The target is a CAP domain-containing protein from Priestia, and the sequence used here may be just one domain of it. The binding site consists of a helix, a neighbouring strand and the loops around them. The binder is a nanobody.

Target sequence: MKSRSSKSKRIANSVTEYQSKKSRISKVSNSADFSFPHQSFQEQVVALVNVERKRPDIAPLMINLNLSKVANLKAADMRDNNYFSHYSPQYGTPFEMLKNFGGSYQYAAENIAAGYITPQAAFEGWKNSPSHYASMLNANYKYTGIGYVLGLESNRYKAYWVQLFKG

Starting nanobody: QVQLQESGGGLVQPGGSLRLSCAASGRYFSTSNVSWFRQAPGKEREFVAVARPGGGGTFYADSVQGRFTVSRDDAKNTVYLQMNSLKPEDTAVYYCAIEVLLGDWSARQYWGQGTQVTVSS

The two are predicted to dock like this:
């Protein structure tokens, strides 16, 4: 098994339809350039995403604690059942998980990643993938949540990341 | 574009039954999950039941399991919610929602306007 798979990094194939909708005014921090070292990994990823949203003048995403809980549940599910896929054998699709655990939405999406051990690296992995990046910039989303777990010795990847979006 | 129209709500005594219908327009019905949600005054909208497409089955919230049955008629683009053994706690506006996959693990839900169910002695 292995933690030595630090060279093994993966972004799930995910292409999000990007639709520009009206931006909402938000006071979620837009300070990715001003991140402090003691911020949680979730706060660091969201801050980086919100810097990207500022340039095209799209409202920042706000952290939603229920989304964070669902994202952590998904990340742990991938770790504990040793798979990497948007489809959970236990919970189904991200949208089924959101219905059962995260409430209602008009728009939703999921980004997943594995093998990255810092918030900056996971963010850059998604940014360098056009479909994952489109989800970060989609104006229909208002809320986000980040899940992060370290891999077990039996896992192929050192860490698992999930970002959920909804609006 | 998808539009949803619920019907069949009303006033019923505890222990009674109602059958809700949700008629959908558009091309997505036969390939999409269609769900019922409800919202009681002052509470968040909560999941009730889902009818999956293509014989994928049904799933229910614990609070309605055994009392409610969801079914779908793809020829009529309609989902039904048979509600039996109704309790005052079932009082809510009932909404149907259709989950349209947009690709790349993103989705949009379209919502109906809701139909009121009131269970009162």
């Amino acid at each position: 098994m292995k933690s030595r798979s630090s060279k093994s990094k993966r972004i799930a194939n995910s292409v999000t339809e990007y639709q520009s909708k009206k931006s909402r005014i938000s006071k979620v921090s837009n300070s990715a350039d001003f991140s402090f070292p003691h911020q949680s990994f979730q706060e660091q990823v969201v801050a980086l995403v919100n810097v990207e949203r500022k340039r095209p003048d799209i409202a920042p995403l706000m952290i939603n604690l229920n989304l964070s809980k669902v994202a952590n549940l998904k990340a742990a599910d991938m770790r504990d059942n040793n798979y990497f896929s948007h489809y959970s054998p236990q919970y189904g699709t991200p949208f089924e998980m959101l219905k059962n655990f995260g409430g209602s939405y008009q728009y939703a999406a999921e980004n997943i990643a594995a093998g990255y051990i810092t918030p900056q690296a996971a963010f850059e992995g998604w940014k360098n993938s056009p479909s994952h990046y489109a989800s970060m910039l989609n104006a229909n989303y208002k809320y986000t949540g980040i899940g992060y777990v370290l891999g077990l010795e039996s896992n192929r990847y050192k860490a698992y990341w999930v970002q959920l979006f909804k609006g | 574009q998808v539009q949803l129209q619920e019907s069949g709500g009303g006033l019923v005594q505890p222990g009674g039954s109602l059958r809700l219908s949700c008629a959908a327009s558009g091309r997505y019905f036969s390939t999409s999950n269609v769900s019922w949600f409800r919202q009681a005054p002052g509470k968040e909208r909560e999941f009730v039941a889902v009818a999956r497409p293509g014989g994928g089955g049904t799933f229910y919230a614990d609070s309605v399991q055994g009392r409610f049955t969801v079914s779908r008629d793809d020829a009529k683009n309609t989902v039904y919610l048979q509600m039996n053994s109704l309790k005052p706690e079932d009082t809510a506006v009932y909404y149907c929602a259709i989950e349209v996959l947009l690709g790349d693990w993103s989705a949009r839900q379209y919502w109906g306007q809701g139909t009121q169910v009131t269970v009162s002695s």

None of these binders has been made or tested, and all structures and binding effects are predictions. Residues are numbered sequentially along each chain, not by an antibody scheme.

In the starting complex, the binder's CDR3 loop runs alongside the target strand, with binder W105, A107 and Q109 forming backbone hydrogen bonds to target E110, A108 and Q106. At the helix, binder R52 and E99 form salt bridges with target E96 and K99, respectively. This nanobody is the first running best, and each design is built on the running best of the moment.

The first design makes the replacement D104E in CDR3. Binder D104 rests against target S14 and V15 and has backbone hydrogen bonds with both. With D104E, modelled binding drops sharply. The binder has no reliable placement, so there are no new contacts to inspect. Glutamate keeps the charge but adds a methylene group, which this version of the loop may accommodate poorly.

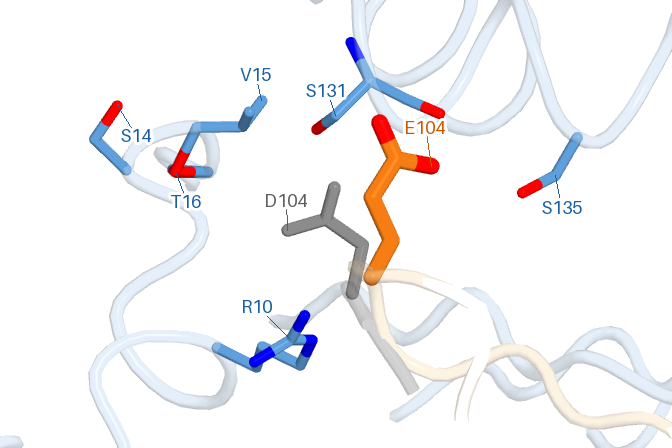
D104E near target S14, V15 and S131, with the old side chain in gray, the new one in orange and target residues in blue. Each close-up shows one of several predicted models, with close polar atoms joined by dashes; the text goes by what most predictions agree on, which may be fewer bonds.

Binder A107, also in CDR3, touches target F95 while its backbone pairs with target A108. Adding A107R should make binding much weaker. No dependable bound arrangement emerges. A long, charged side chain probably cannot fit where a methyl group meets the aromatic ring, and alanine stays.

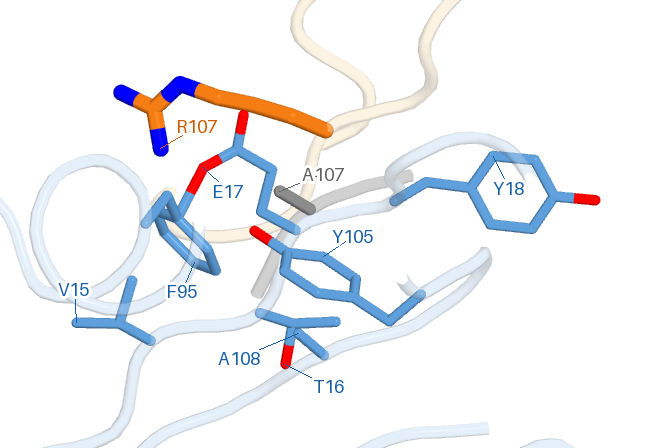
A107R with target F95, Y105 and A108.

Its CDR3 neighbour R108 lies against target Y107 and hydrogen-bonds to it. Taken on its own, R108K appears to favor binding in the model. Lysine makes the same kinds of contact, so these do not explain the gain, though its slimmer tip may sit more easily beside the ring. The R108K design becomes the running best.

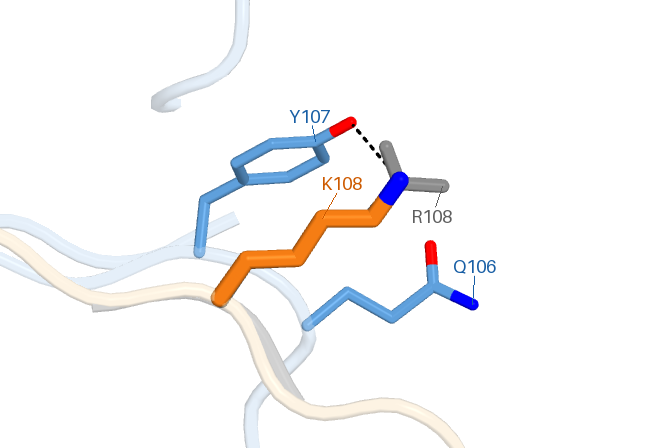
R108K beside target Q106 and Y107.

Binder W105 in CDR3 nestles against target H86, T93 and P94, and its backbone bonds to that of target E110. W105F is predicted to leave the binder holding the target far less tightly, and is dropped. The complex is too uncertain to assign contacts. At this stage the interface may depend on the broad indole ring, whose area a phenyl ring cannot cover.

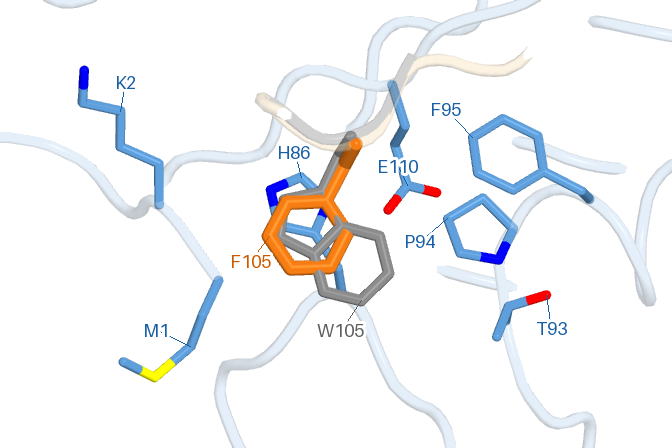
W105F among target H86, T93, P94 and E110.

Binder G56, in CDR2, makes no lasting contact with the target. The binder bearing G56K is expected to engage the target about as tightly as the running best does. Lysine finds no steady partner either, which probably explains the indifference, although framework R45 of the binder loses touch with target S104. Glycine is retained.

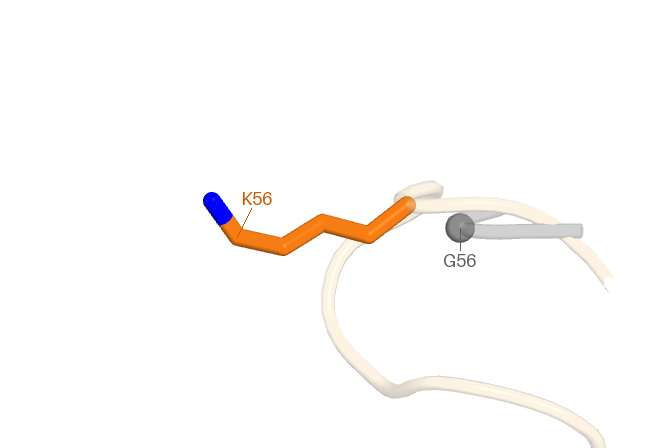
G56K, with no target residue near enough to draw.

The next design is F59I+W105F. Binder F59 in CDR2 leans on target N100, while binder W105 covers target H86, T93 and P94. Against the running best, the variant is computed to bind more weakly, and it is set aside. Binder I59 meets target E96. Binder F105 keeps the backbone bond and touches target H86 and Y87, but not T93 or P94. That lost packing may matter, although this design alone cannot apportion the effect.

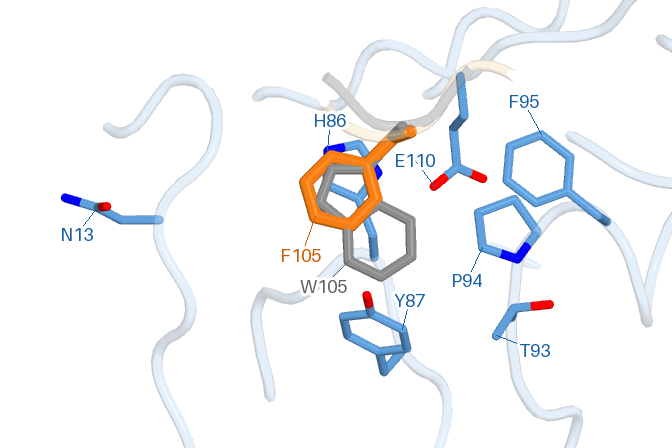
W105F in the paired design, with target H86, Y87, T93 and P94.

D104E is now made on the binder carrying R108K, where D104 sits against target S131. Modelled binding falls steeply, and the running best stands. Again the binder cannot be placed with confidence, suggesting that R108K alone does not help the loop accept the longer acid.

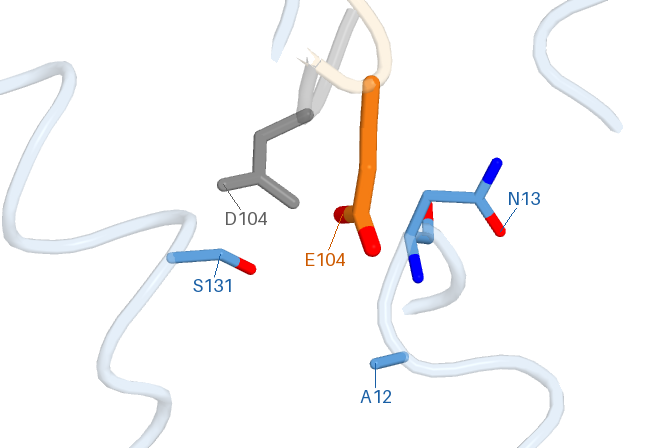
D104E near target A12, N13 and S131.

Binder Q109 in CDR3 lies on target Y105 and pairs its backbone with target Q106. Adding Q109E should make binding weaker, by prediction, so glutamine stays. The glutamate preserves both contacts and even adds a salt bridge to target K99, so the contacts do not account for the loss. Taking a charge out of water has a cost, which the bridge may not repay in this setting.

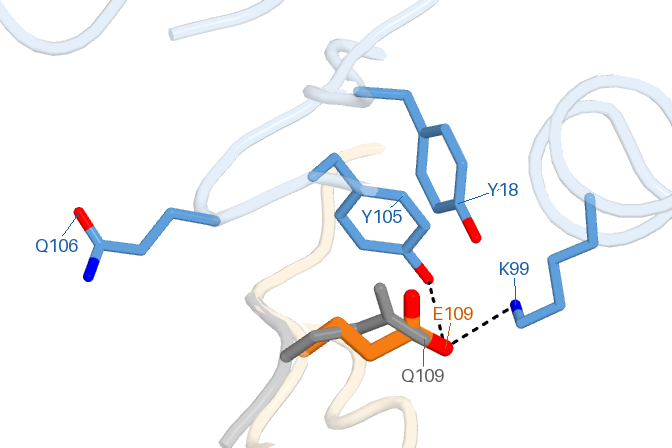
Q109E with target K99, Y105 and Q106.

Next, F59I alone replaces the CDR2 phenylalanine that touches target N100. By itself, it appears to favor binding in the computed complex. Binder I59 settles against target E96, and binder Q109 gains a hydrogen bond to target K99. The smaller, branched side chain may let the binder seat better on the helix. The result also points to W105F as the liability in the earlier pair. The running best now carries F59I+R108K.

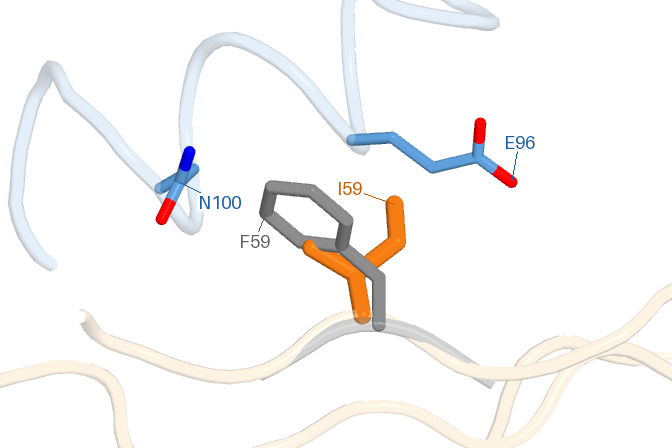
F59I beside target E96 and N100.

Binder K108 in CDR3 both touches and hydrogen-bonds to target Y107. K108I is expected to leave the binder attached much less tightly. Isoleucine still contacts the ring, but the hydrogen bond is gone. Since arginine and lysine both supply it, the position seems to need a long side chain with a polar, perhaps positive, tip. Lysine is kept.

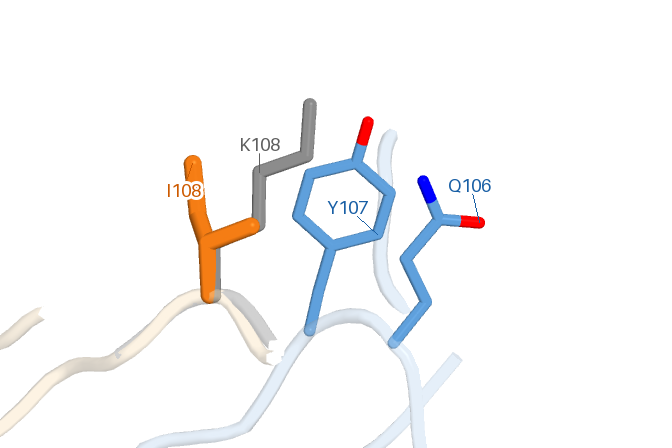
K108I next to target Q106 and Y107.

A107L replaces the CDR3 alanine that meets target F95 and pairs with target A108. The binder bearing it is predicted to engage the target far less tightly than the running best does, and it is discarded. No trustworthy pose is found. Leucine is hydrophobic and arginine is charged, yet both fare badly, so size is the likely common problem.

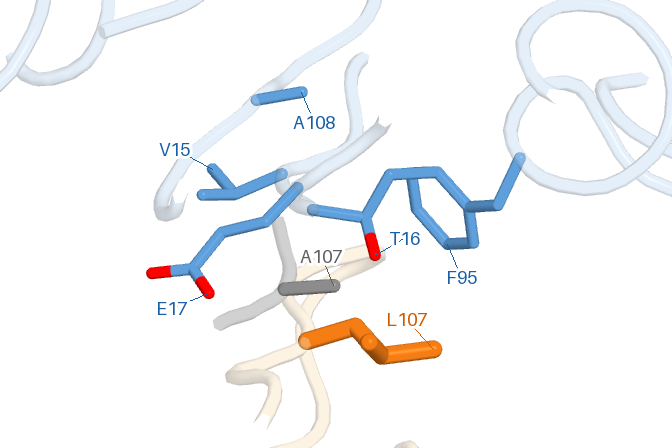
A107L with target F95 and A108.

Another design combines two CDR3 replacements, D104E+Q109E. Binder D104 touches target S131. Binder Q109 hydrogen-bonds to target K99 and Y105, rests on that tyrosine and pairs with target Q106. Compared with the running best, the variant is computed to bind more tightly, and both replacements are carried forward.

Binder E109 forms a salt bridge to target K99 and keeps its other contacts, while binder E104 only grazes target N13. Elsewhere, binder L102 gains contact with target Y107, and binder E99 loses its hydrogen bond to target Y105. Each replacement was unfavorable alone, but those designs lacked F59I. The gain could therefore reflect the pairing, the changed background or both, and neither replacement can take sole credit.

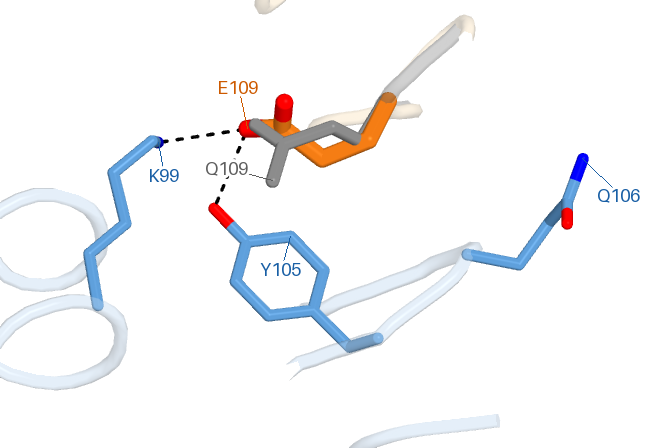
Q109E in the paired design, with target K99, Y105 and Q106.

Binder Y28 in CDR1 has no persistent target contact. With Y28T, modelled binding holds roughly steady. Threonine is equally uninvolved, and although binder R52 gains packing against target E96, the position probably lies outside the working interface. The running best is unchanged.

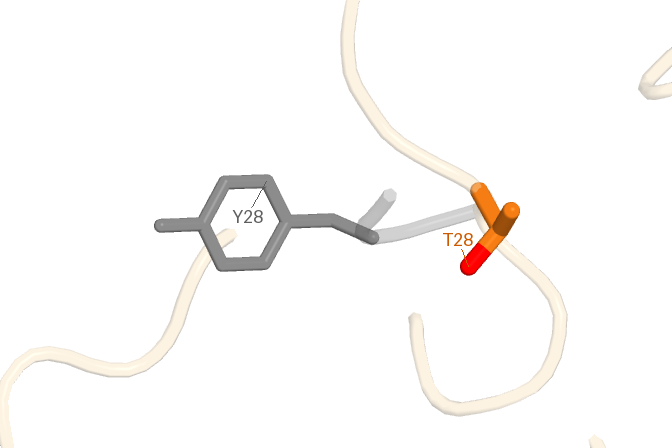
Y28T, with the old binder overlaid on the new pose and no target residue close enough to show.

W105F is now made on the binder carrying F59I+D104E+R108K+Q109E, whose tryptophan still contacts target H86, T93 and P94. Adding it should make little difference to predicted binding. Binder F105 retains target H86 and the backbone bond to target E110, but gives up the other two contacts. The interface may now be secure enough elsewhere to tolerate a smaller ring. With no gain, tryptophan stays.

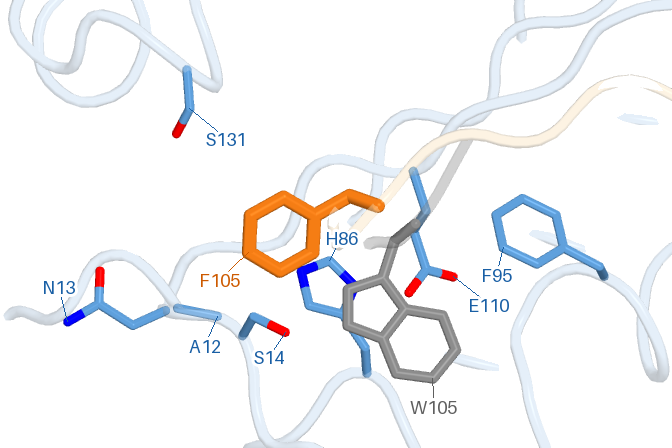
W105F with target H86, F95 and E110.

G56K+W105F changes the binder's contact-free CDR2 glycine along with that same tryptophan. Taken together, the replacements appear binding-neutral in the model, and neither is adopted. Binder K56 has no stable partner, while binder F105 touches target S14 and H86 and keeps its backbone bond. This agrees with the neutral results seen for each separately.

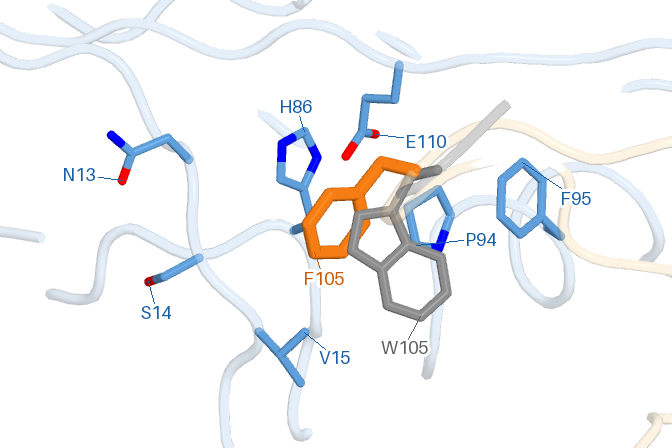
W105F in the paired design, near target S14, H86, P94 and E110.

In CDR3, binder L102 rests on target Y107 and binder S106 on target A109. L102F+S106K is predicted to leave the binder gripping the target far less tightly. The pose is too uncertain to reveal contacts. Both replacements add bulk next to the target strand and may crowd it, but their effects cannot be separated.

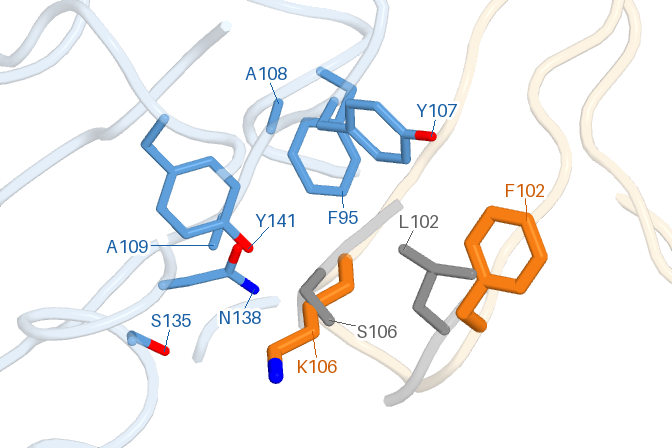
L102F+S106K with target F95, Y107, A108 and A109.

The best design overall carries F59I+D104E+R108K+Q109E. It is predicted to bind far better than the starting nanobody, and its interface is modelled with confidence.

Final nanobody: QVQLQESGGGLVQPGGSLRLSCAASGRYFSTSNVSWFRQAPGKEREFVAVARPGGGGTIYADSVQGRFTVSRDDAKNTVYLQMNSLKPEDTAVYYCAIEVLLGEWSAKEYWGQGTQVTVSS

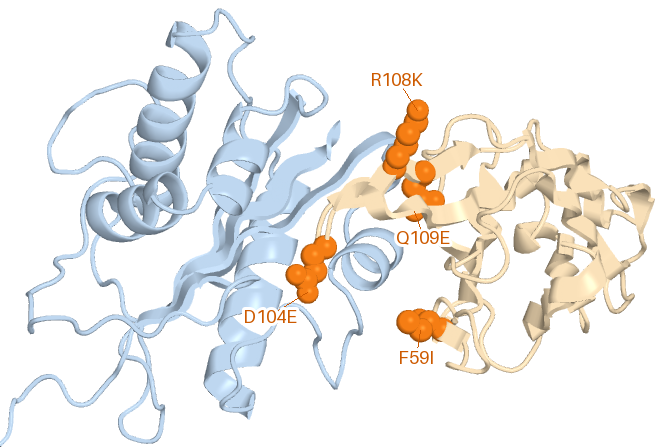
The whole final complex, with the target in pale blue, the binder in pale orange and the side chains that differ from the start as orange spheres.

Against this target, the predictions favor a CDR3 that pairs with the target strand through the backbones of binder positions 105, 107 and 109. Binder position 107 needs a small side chain, alanine here, against target F95. Binder position 108 needs one that can both lie along target Y107 and hydrogen-bond to it, with lysine preferred to arginine. Tryptophan is the dependable choice at binder position 105, where phenylalanine is tolerated only in the most improved background.

At the helix, the predictions favor isoleucine at binder position 59, which joins binder R52 at target E96, while binder F37, F47 and E99 surround target K99. Glutamates at binder positions 104 and 109 are favored when introduced together alongside I59, but not singly in the earlier backgrounds. Replacements at binder positions 28 and 56 offer no predicted benefit. The changes to avoid in the binder are bulk at 107, loss of the polar tip at 108, and simultaneous enlargement of 102 and 106.